Interviewer: How does a nanobody grip a helical surface where aromatic and aliphatic side chains lie among charged ones? The target is a hydrolase from an unclassified Nitrosopumilus, possibly just one domain.

Target: MVPEEEIIEAQKQVIGILFEVVKRFQANSDLDDEYFRLLANEQDGGRLGEILKERKENAGIIGRLLEQLET

Starting nanobody: QVQLQESGGGLVQPGGSLRLSCAASGRIFDDNLMSWFRQAPGKEREFVAVARWGNSKTFYADSVQGRFTVSRDDAKNTVYLQMNSLKPEDTAVYYCAIRDDSSPSYSWQYWGQGTQVTVSA

Backbone model:
Amino acid sequence: MVPEEEIIEAQKQVIGILFEVVKRFQANSDLDDEYFRLLANEQDGGRLGEILKERKENAGIIGRLLEQLET
Amino acid sequence: QVQLQESGGGLVQPGGSLRLSCAASGRIFDDNLMSWFRQAPGKEREFVAVARWGNSKTFYADSVQGRFTVSRDDAKNTVYLQMNSLKPEDTAVYYCAIRDDSSPSYSWQYWGQGTQVTVSA
């Protein structure tokens, strides 16, 4: 009988999901730091659009990961 | 179409404090950034501080970090700049600006007329 092993495996899965959530929040924090520096310096280029897209993708992934924890 | 009106400028001694206000009116973007810039005589306009709608994020120029605080009252569409420990090099016309937080353009879309801050020894 391995009920403790099943519990440990479920806990590992939750930890993995939470770690990925933290990584995506960190990535968006780094992207925001760059975003505001670009605005402050009024720098031209396509990078602003890329940041906006990446922030949105990360936020979507975070939302889906958090939904997994609610099941 | 957005109109911005700054207020609160004046003359202050070094080490003193001032609080600037900027009220936005018109068709204001739902998700916006409001910022402060400044321009001293004979110099290029420079960034001071920015606040995101909802006060979720602020960002400061290195020269004012720890001395100035930007904040917002979103119900009044107003941004504030609390300026503490003022120095003569803070003397400038201070401008308020607003932009859409989702815009891929670097440009600030609307600007106020400015308010004078003078820090004299």

Designer: It has to cover greasy groups without stranding charges away from water. Every effect I describe reflects how a computer model rates the interface, so structures and outcomes alike are calculated, not measured. Numbering runs sequentially along each chain, not by an antibody scheme, and mutations are always in the binder.

Interviewer: The first trial combines F59I, R99Y and P104G. CDR2's Phe59 rests on target Phe36 and Arg37. In CDR3, Arg99 meets target Leu39, and Pro104 grazes Leu48 and Leu52.

Designer: This is a far poorer predicted binder, with no reliable pose. Losing an aromatic face or loosening the loop could be responsible.

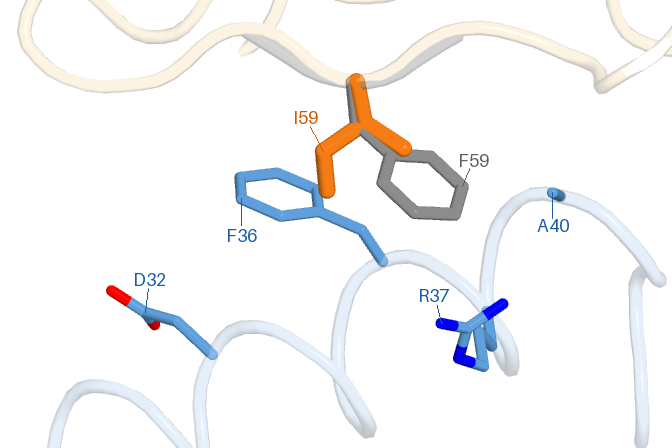
F59I overlaid on the earlier pose near target Phe36 and Arg37, with the old side chain gray, the new orange and target residues blue. Dashes in these pictures mark polar contacts in a single prediction; the description keeps to bonds found in a majority of the models.

Interviewer: What about Y106G? CDR3's Tyr106 lies against target Leu38, Leu48 and the loop from Glu42 to Gly45, hydrogen bonding to Gly45's backbone.

Designer: The modelled interaction gets stronger, making this the running best. Gly106's backbone and binder Ser105 both hydrogen bond to target Asp44. Removing the ring probably lets the loops settle together.

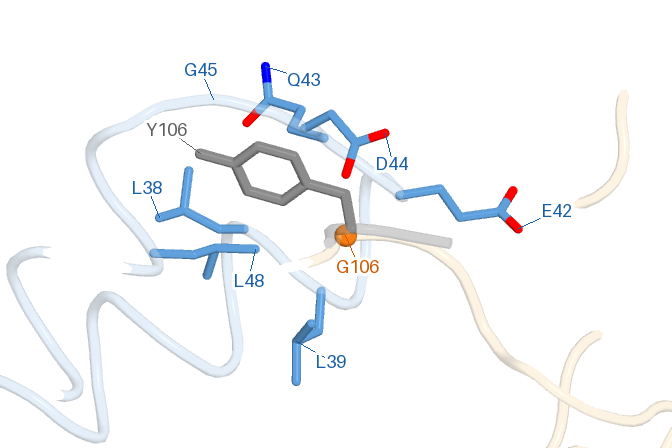
Y106G beside target Leu38, Glu42, Gln43 and Asp44.

Interviewer: And S105N, G106Y and W108L? Ser105 and Gly106 hold target Asp44, while Trp108, also in CDR3, hydrogen bonds to target Leu39's backbone.

Designer: They are predicted to destabilize the complex severely. No dependable pose emerges, perhaps because all three bonds are disturbed at once.

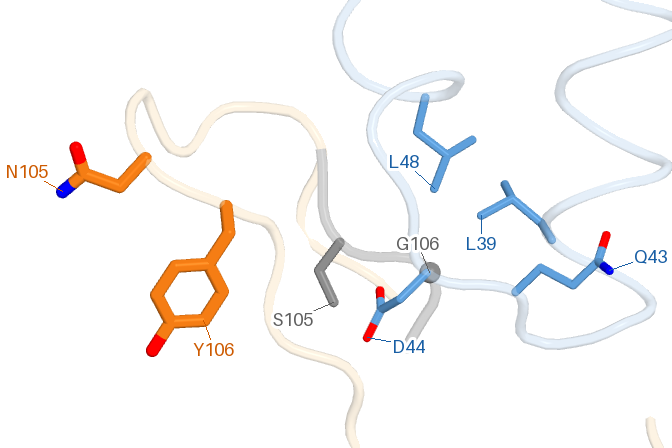
G106Y and S105N overlaid on the earlier pose near target Asp44 and Leu48.

Interviewer: Take R52K, F59W and S102F. CDR2's Arg52 pairs with target Asp32 but sits near the like-charged Arg55. Phe59 covers target Phe36 and Arg37, and CDR3's Ser102 brushes Tyr35 and Leu52.

Designer: That gives a better predicted binder, and all three carry forward. Lys52 keeps the salt bridge and adds packing on target Phe36, Trp59 extends to Asp33, and Phe102 remains peripheral. Binder Asp101 trades target Tyr35 for a salt bridge with Arg55. Broader packing and charge pairing may both help, though no mutation is isolated.

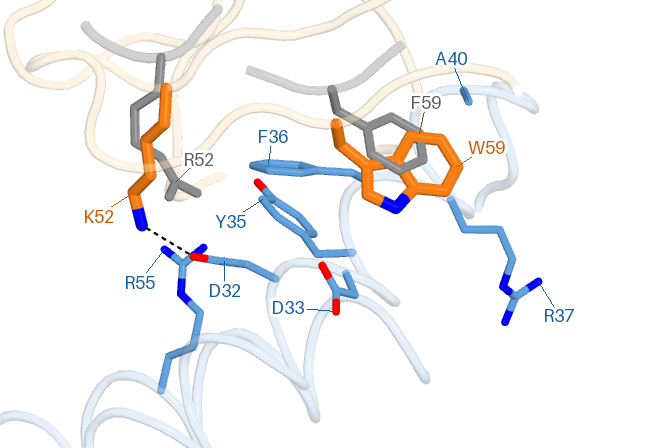
F59W and R52K around target Asp32, Asp33, Phe36 and Arg37.

Interviewer: Next are L33M, K52M and K57V. CDR1's Leu33 touches target Tyr35 and Phe36. Lys52 pairs with target Asp32, while CDR2's Lys57 pairs with Asp33, bonds to Ser29 and contacts Asp32 and Phe36.

Designer: The modelled interaction gets much weaker, and the binder has no clear placement. Both target aspartates lose their positive partners, a plausible cause.

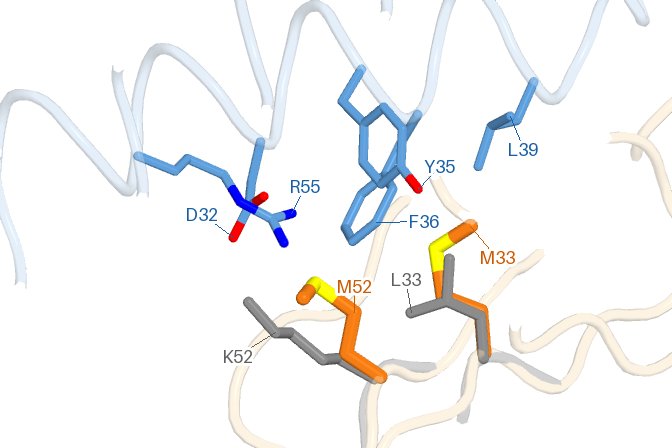
L33M and K52M overlaid on the earlier pose near target Asp32 and Phe36.

Interviewer: How about W59F, F102G, G106P and W108F? Trp59 spans target Asp33, Phe36 and Arg37, and Phe102 skims Tyr35 and Leu52. Gly106 bonds to target Asp44, and Trp108 contacts Leu39 and Glu42.

Designer: The variant is a much poorer predicted binder, with an uncertain pose. Proline lacks a backbone NH and phenylalanine lacks the indole NH, so lost hydrogen bonds may contribute.

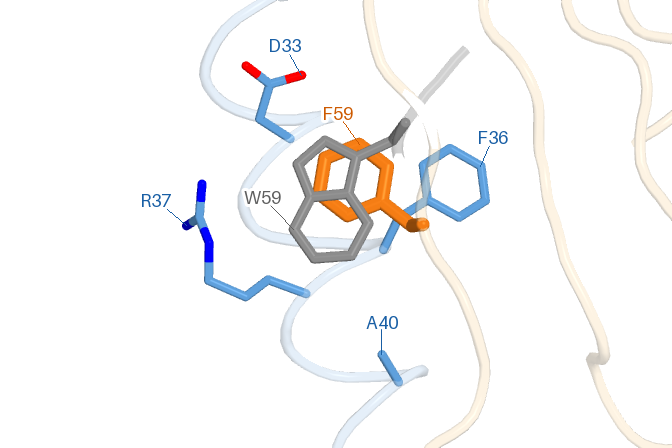
W59F beside target Asp33, Phe36, Arg37 and Ala40.

Interviewer: And K52L alone, replacing the lysine that meets target Asp32 and Phe36?

Designer: It is predicted to destabilize the complex greatly, leaving no trustworthy pose. Leucine could pack but cannot form a salt bridge, so the charge seems important.

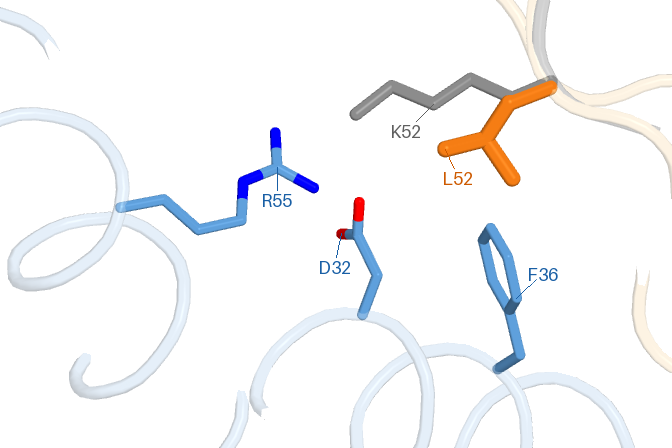
K52L overlaid on the earlier pose near target Asp32, Phe36 and Arg55.

Interviewer: Consider K57R, F102S, S105N and W108F. Lys57 holds target Ser29 and Asp33, and Trp108 holds Leu39 and Glu42. Phe102 and Ser105 make only glancing contacts.

Designer: The modelled interaction weakens sharply. The pose shifts, Arg57 keeps only its salt bridge to target Asp33, and the three new CDR3 residues find no steady partner. Preserving charge apparently cannot offset those losses.

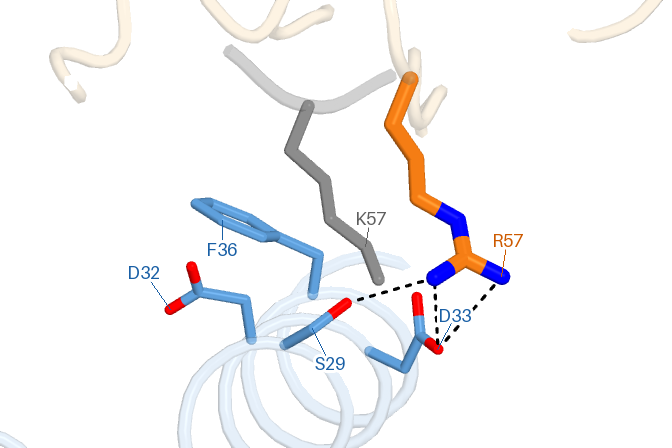
K57R near target Ser29, Asp32, Asp33 and Phe36.

Interviewer: What does S105L do? Ser105 now only brushes target Leu39, Asp44 and Leu48.

Designer: It makes a far poorer predicted binder, without a settled pose. Such light contacts don't explain that, though the loop may need a small or polar residue here.

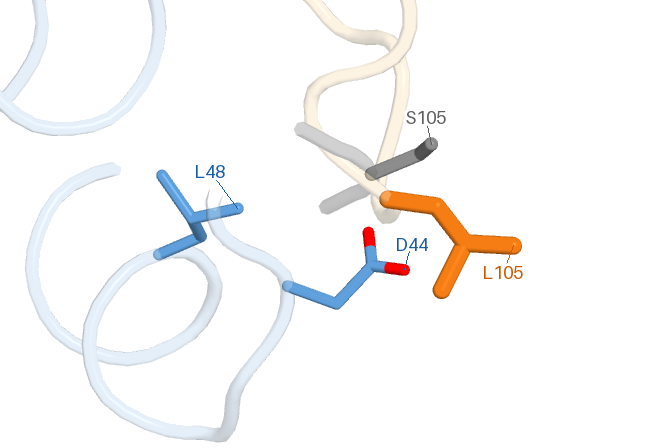
S105L overlaid on the earlier pose near target Asp44 and Leu48.

Interviewer: Then R99V, S105Y and G106Y? Arg99 leans on target Leu39, Ser105 lies lightly nearby, and Gly106 bonds to Asp44.

Designer: Predicted destabilization is severe, and no convincing pose appears. Adjacent tyrosines may crowd the target loop, but shortening residue 99 could also matter.

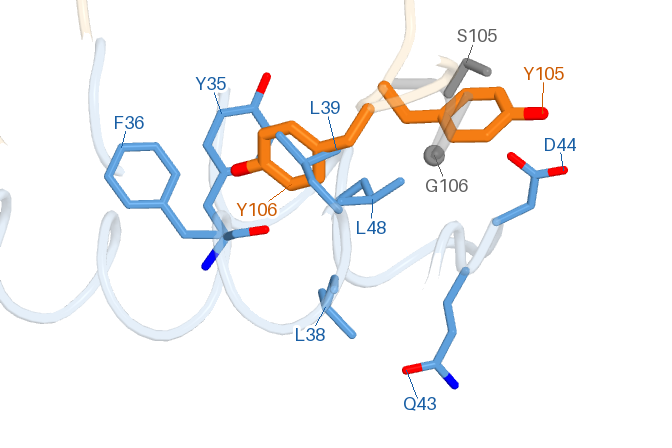
G106Y and S105Y overlaid on the earlier pose near target Leu39, Asp44 and Leu48.

Interviewer: Suppose G106R alone replaces the glycine bonded to target Asp44.

Designer: The modelled interaction becomes far weaker. Arg106 lies along target Glu42, Gln43 and Asp44 without forming a salt bridge, and the backbone bond disappears. Its charge may be partly buried without compensation.

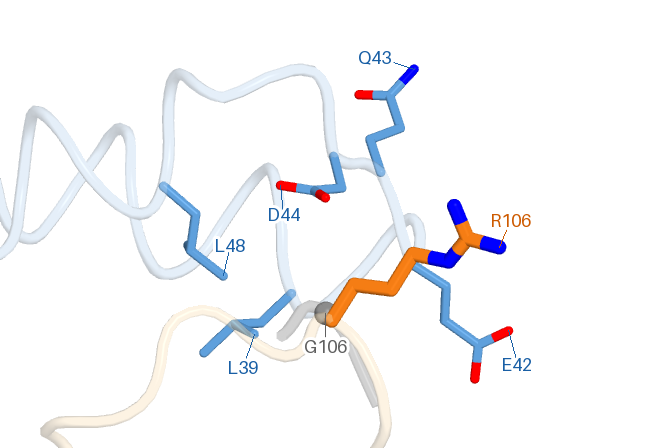
G106R against target Glu42, Gln43 and Asp44.

Interviewer: And D101E? CDR3's Asp101 holds target Arg55 through a salt bridge and a backbone hydrogen bond.

Designer: That is a poorer predicted binder. Glu101 keeps the salt bridge, but its backbone bond moves to target Tyr35, and binder Lys52 and Lys57 lose their aspartate partners. The extra methylene may nudge the binder out of register.

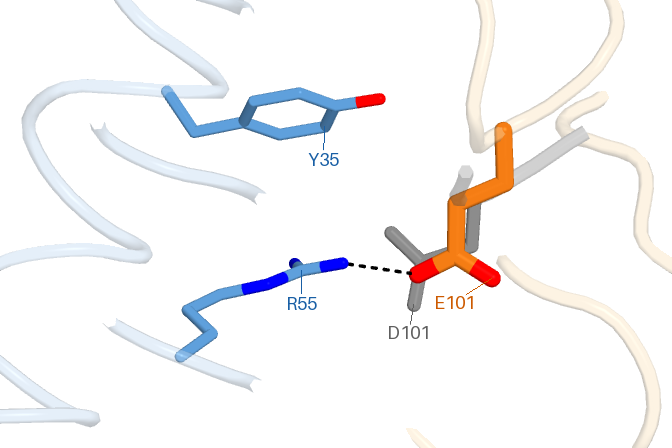
D101E with target Tyr35 and Arg55.

Interviewer: Now N32Y, W53R, R99K and G106V. Asn32 in CDR1 and Trp53 in CDR2 have no steady contacts. Arg99 touches target Leu39, and Gly106 bonds to Asp44.

Designer: Together they are predicted to stabilize the complex, giving a new running best. Val106 nestles against target Leu39, Glu42, Gln43 and Asp44, Lys99 stays on Leu39, and Tyr32 and Arg53 find no lasting partner. Binder Trp59 gains target Ala40, and binder Ser103 gains a backbone bond to Tyr35, although framework Arg45 loses its salt bridge to target Glu42. Valine's compact packing may help, but the credit cannot be divided.

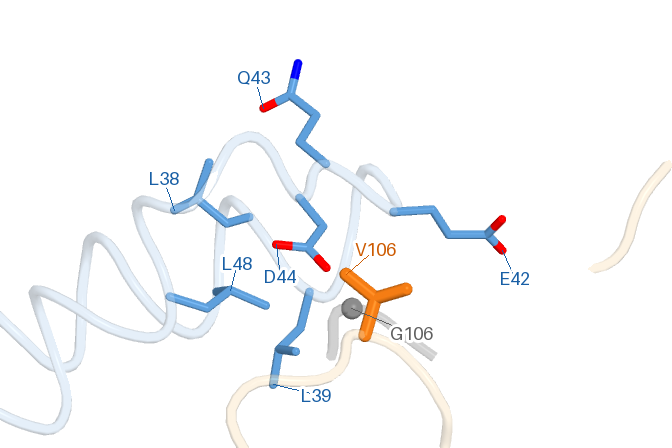
G106V among target Leu39, Glu42, Gln43 and Asp44.

Interviewer: What of L33E, V50A, K57R and F102Y? Leu33 and CDR2's Val50 touch target Phe36, Lys57 holds Ser29 and Asp33, and Phe102 grazes Leu52 and Arg55.

Designer: The modelled interaction is much weaker, and the pose moves. Glu33 pairs with target Arg55 but approaches the like-charged Asp32. Ala50 still meets target Phe36, Arg57 retains Ser29 and Asp33, and Tyr102 reaches Ala59. Repulsion and thinner hydrophobic packing are possible causes.

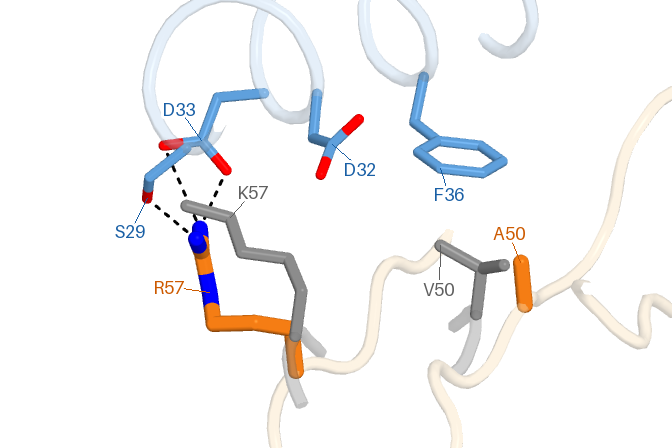
K57R and V50A near target Ser29, Asp33 and Phe36.

Interviewer: And S107N, at a CDR3 serine with no steady target contact?

Designer: Predicted binding is essentially unchanged, so the running best stays. Asn107 finds no partner either, which probably explains the indifference.

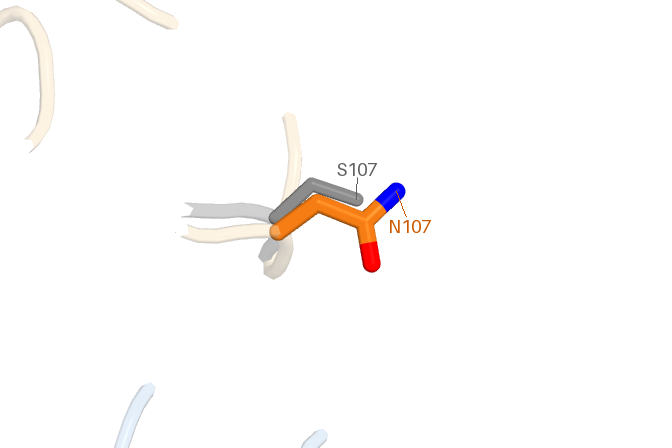
S107N, with no target residue close enough to draw.

Interviewer: Take L33V, V50D, D101Q and S105D. Leu33 and Val50 meet target Phe36, Asp101 pairs with Arg55, and Ser105 skims Leu39 and Leu48.

Designer: This is a far poorer predicted binder, lacking a credible pose. Placing a carboxylate against target Phe36 while removing Arg55's counter-charge is probably costly.

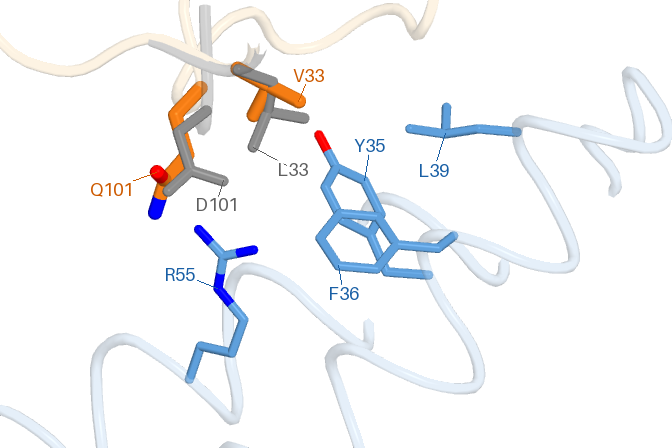
D101Q and L33V overlaid on the earlier pose near target Tyr35, Phe36 and Arg55.

Interviewer: How does V50P fare, at the valine touching target Phe36?

Designer: It is predicted to destabilize the complex heavily. Pro50 still reaches target Phe36, but binder Lys57 loses its bonds to Ser29 and binder Lys52 its packing on Asp32. Proline may distort the strand supporting CDR2.

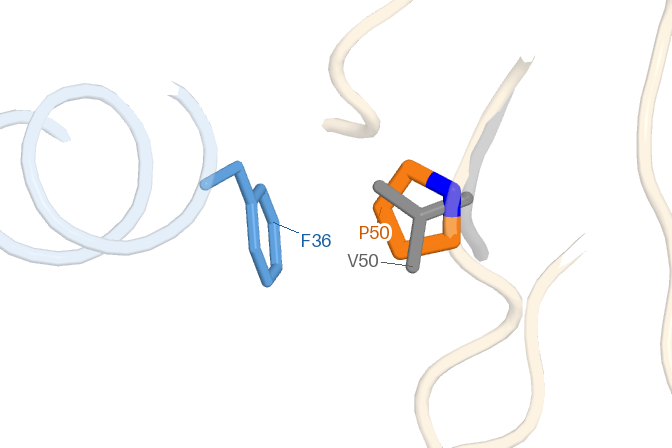
V50P beside target Phe36.

Interviewer: And W59N? Trp59 covers target Asp33, Phe36, Arg37 and Ala40.

Designer: The modelled interaction gets far weaker. Asn59 reaches only target Phe36, and contacts gained elsewhere don't compensate. This stretch of helix seems to need a broad ring.

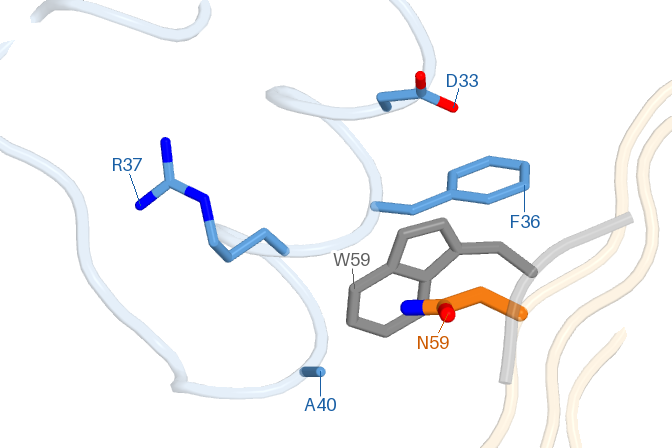
W59N with target Asp33, Phe36, Arg37 and Ala40.

Interviewer: What about D101Q, P104A and V106M? Asp101 pairs with target Arg55, Pro104 rests on Leu52, and Val106 contacts Leu39 and the Glu42 to Asp44 loop.

Designer: The result is a poorer predicted binder. Gln101 keeps the backbone bond but loses the salt bridge, and Ala104 merely grazes the target. Those losses may outweigh Met106's added contact with target Leu48.

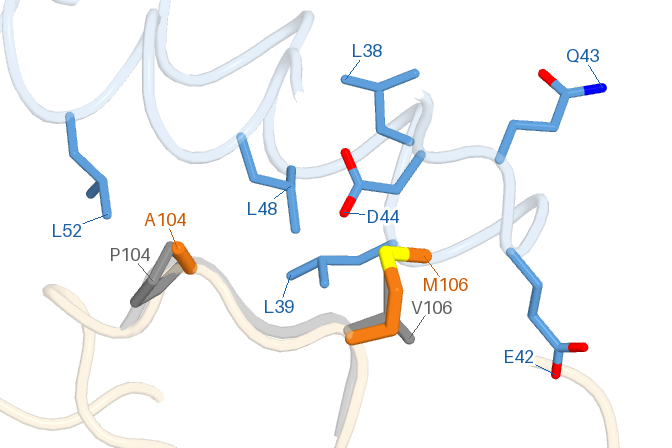
V106M and P104A near target Leu39, Asp44, Leu48 and Leu52.

Interviewer: Which design is best overall?

Designer: The one carrying N32Y, R52K, W53R, F59W, R99K, S102F and Y106V. It is a far better predicted binder than the start, with moderate confidence in its interface.

Final nanobody: QVQLQESGGGLVQPGGSLRLSCAASGRIFDDYLMSWFRQAPGKEREFVAVAKRGNSKTWYADSVQGRFTVSRDDAKNTVYLQMNSLKPEDTAVYYCAIKDDFSPSVSWQYWGQGTQVTVSA

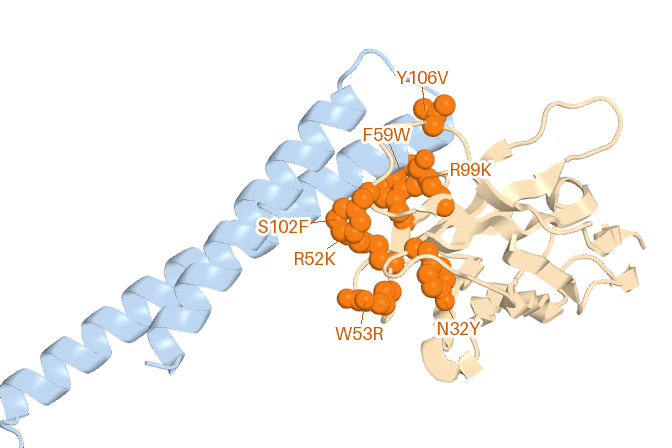
The final complex, with the target pale blue, the binder pale orange and side chains that differ from the start as orange spheres.

Interviewer: So what does this target want?

Designer: The predictions favor a hydrophobic centre with matched charges around it. Binder Leu33, Val50 and a broad aromatic, Trp59, surround target Phe36. Binder Lys52 and Lys57 supply positive charges for target Asp32 and Asp33, while the short acid Asp101 pairs with target Arg55. In CDR3, Lys99 rests on target Leu39, Pro104 rests on Leu52, and a compact glycine or valine at 106 suits the Glu42 to Asp44 loop.

They argue against leucine at 52 or 105, proline at 50, a small polar residue at 59, a longer acid at 101, and tyrosine or arginine at 106. Preferences seen only in combined mutations, including those at 33, 57, 99 and 104, are less certain.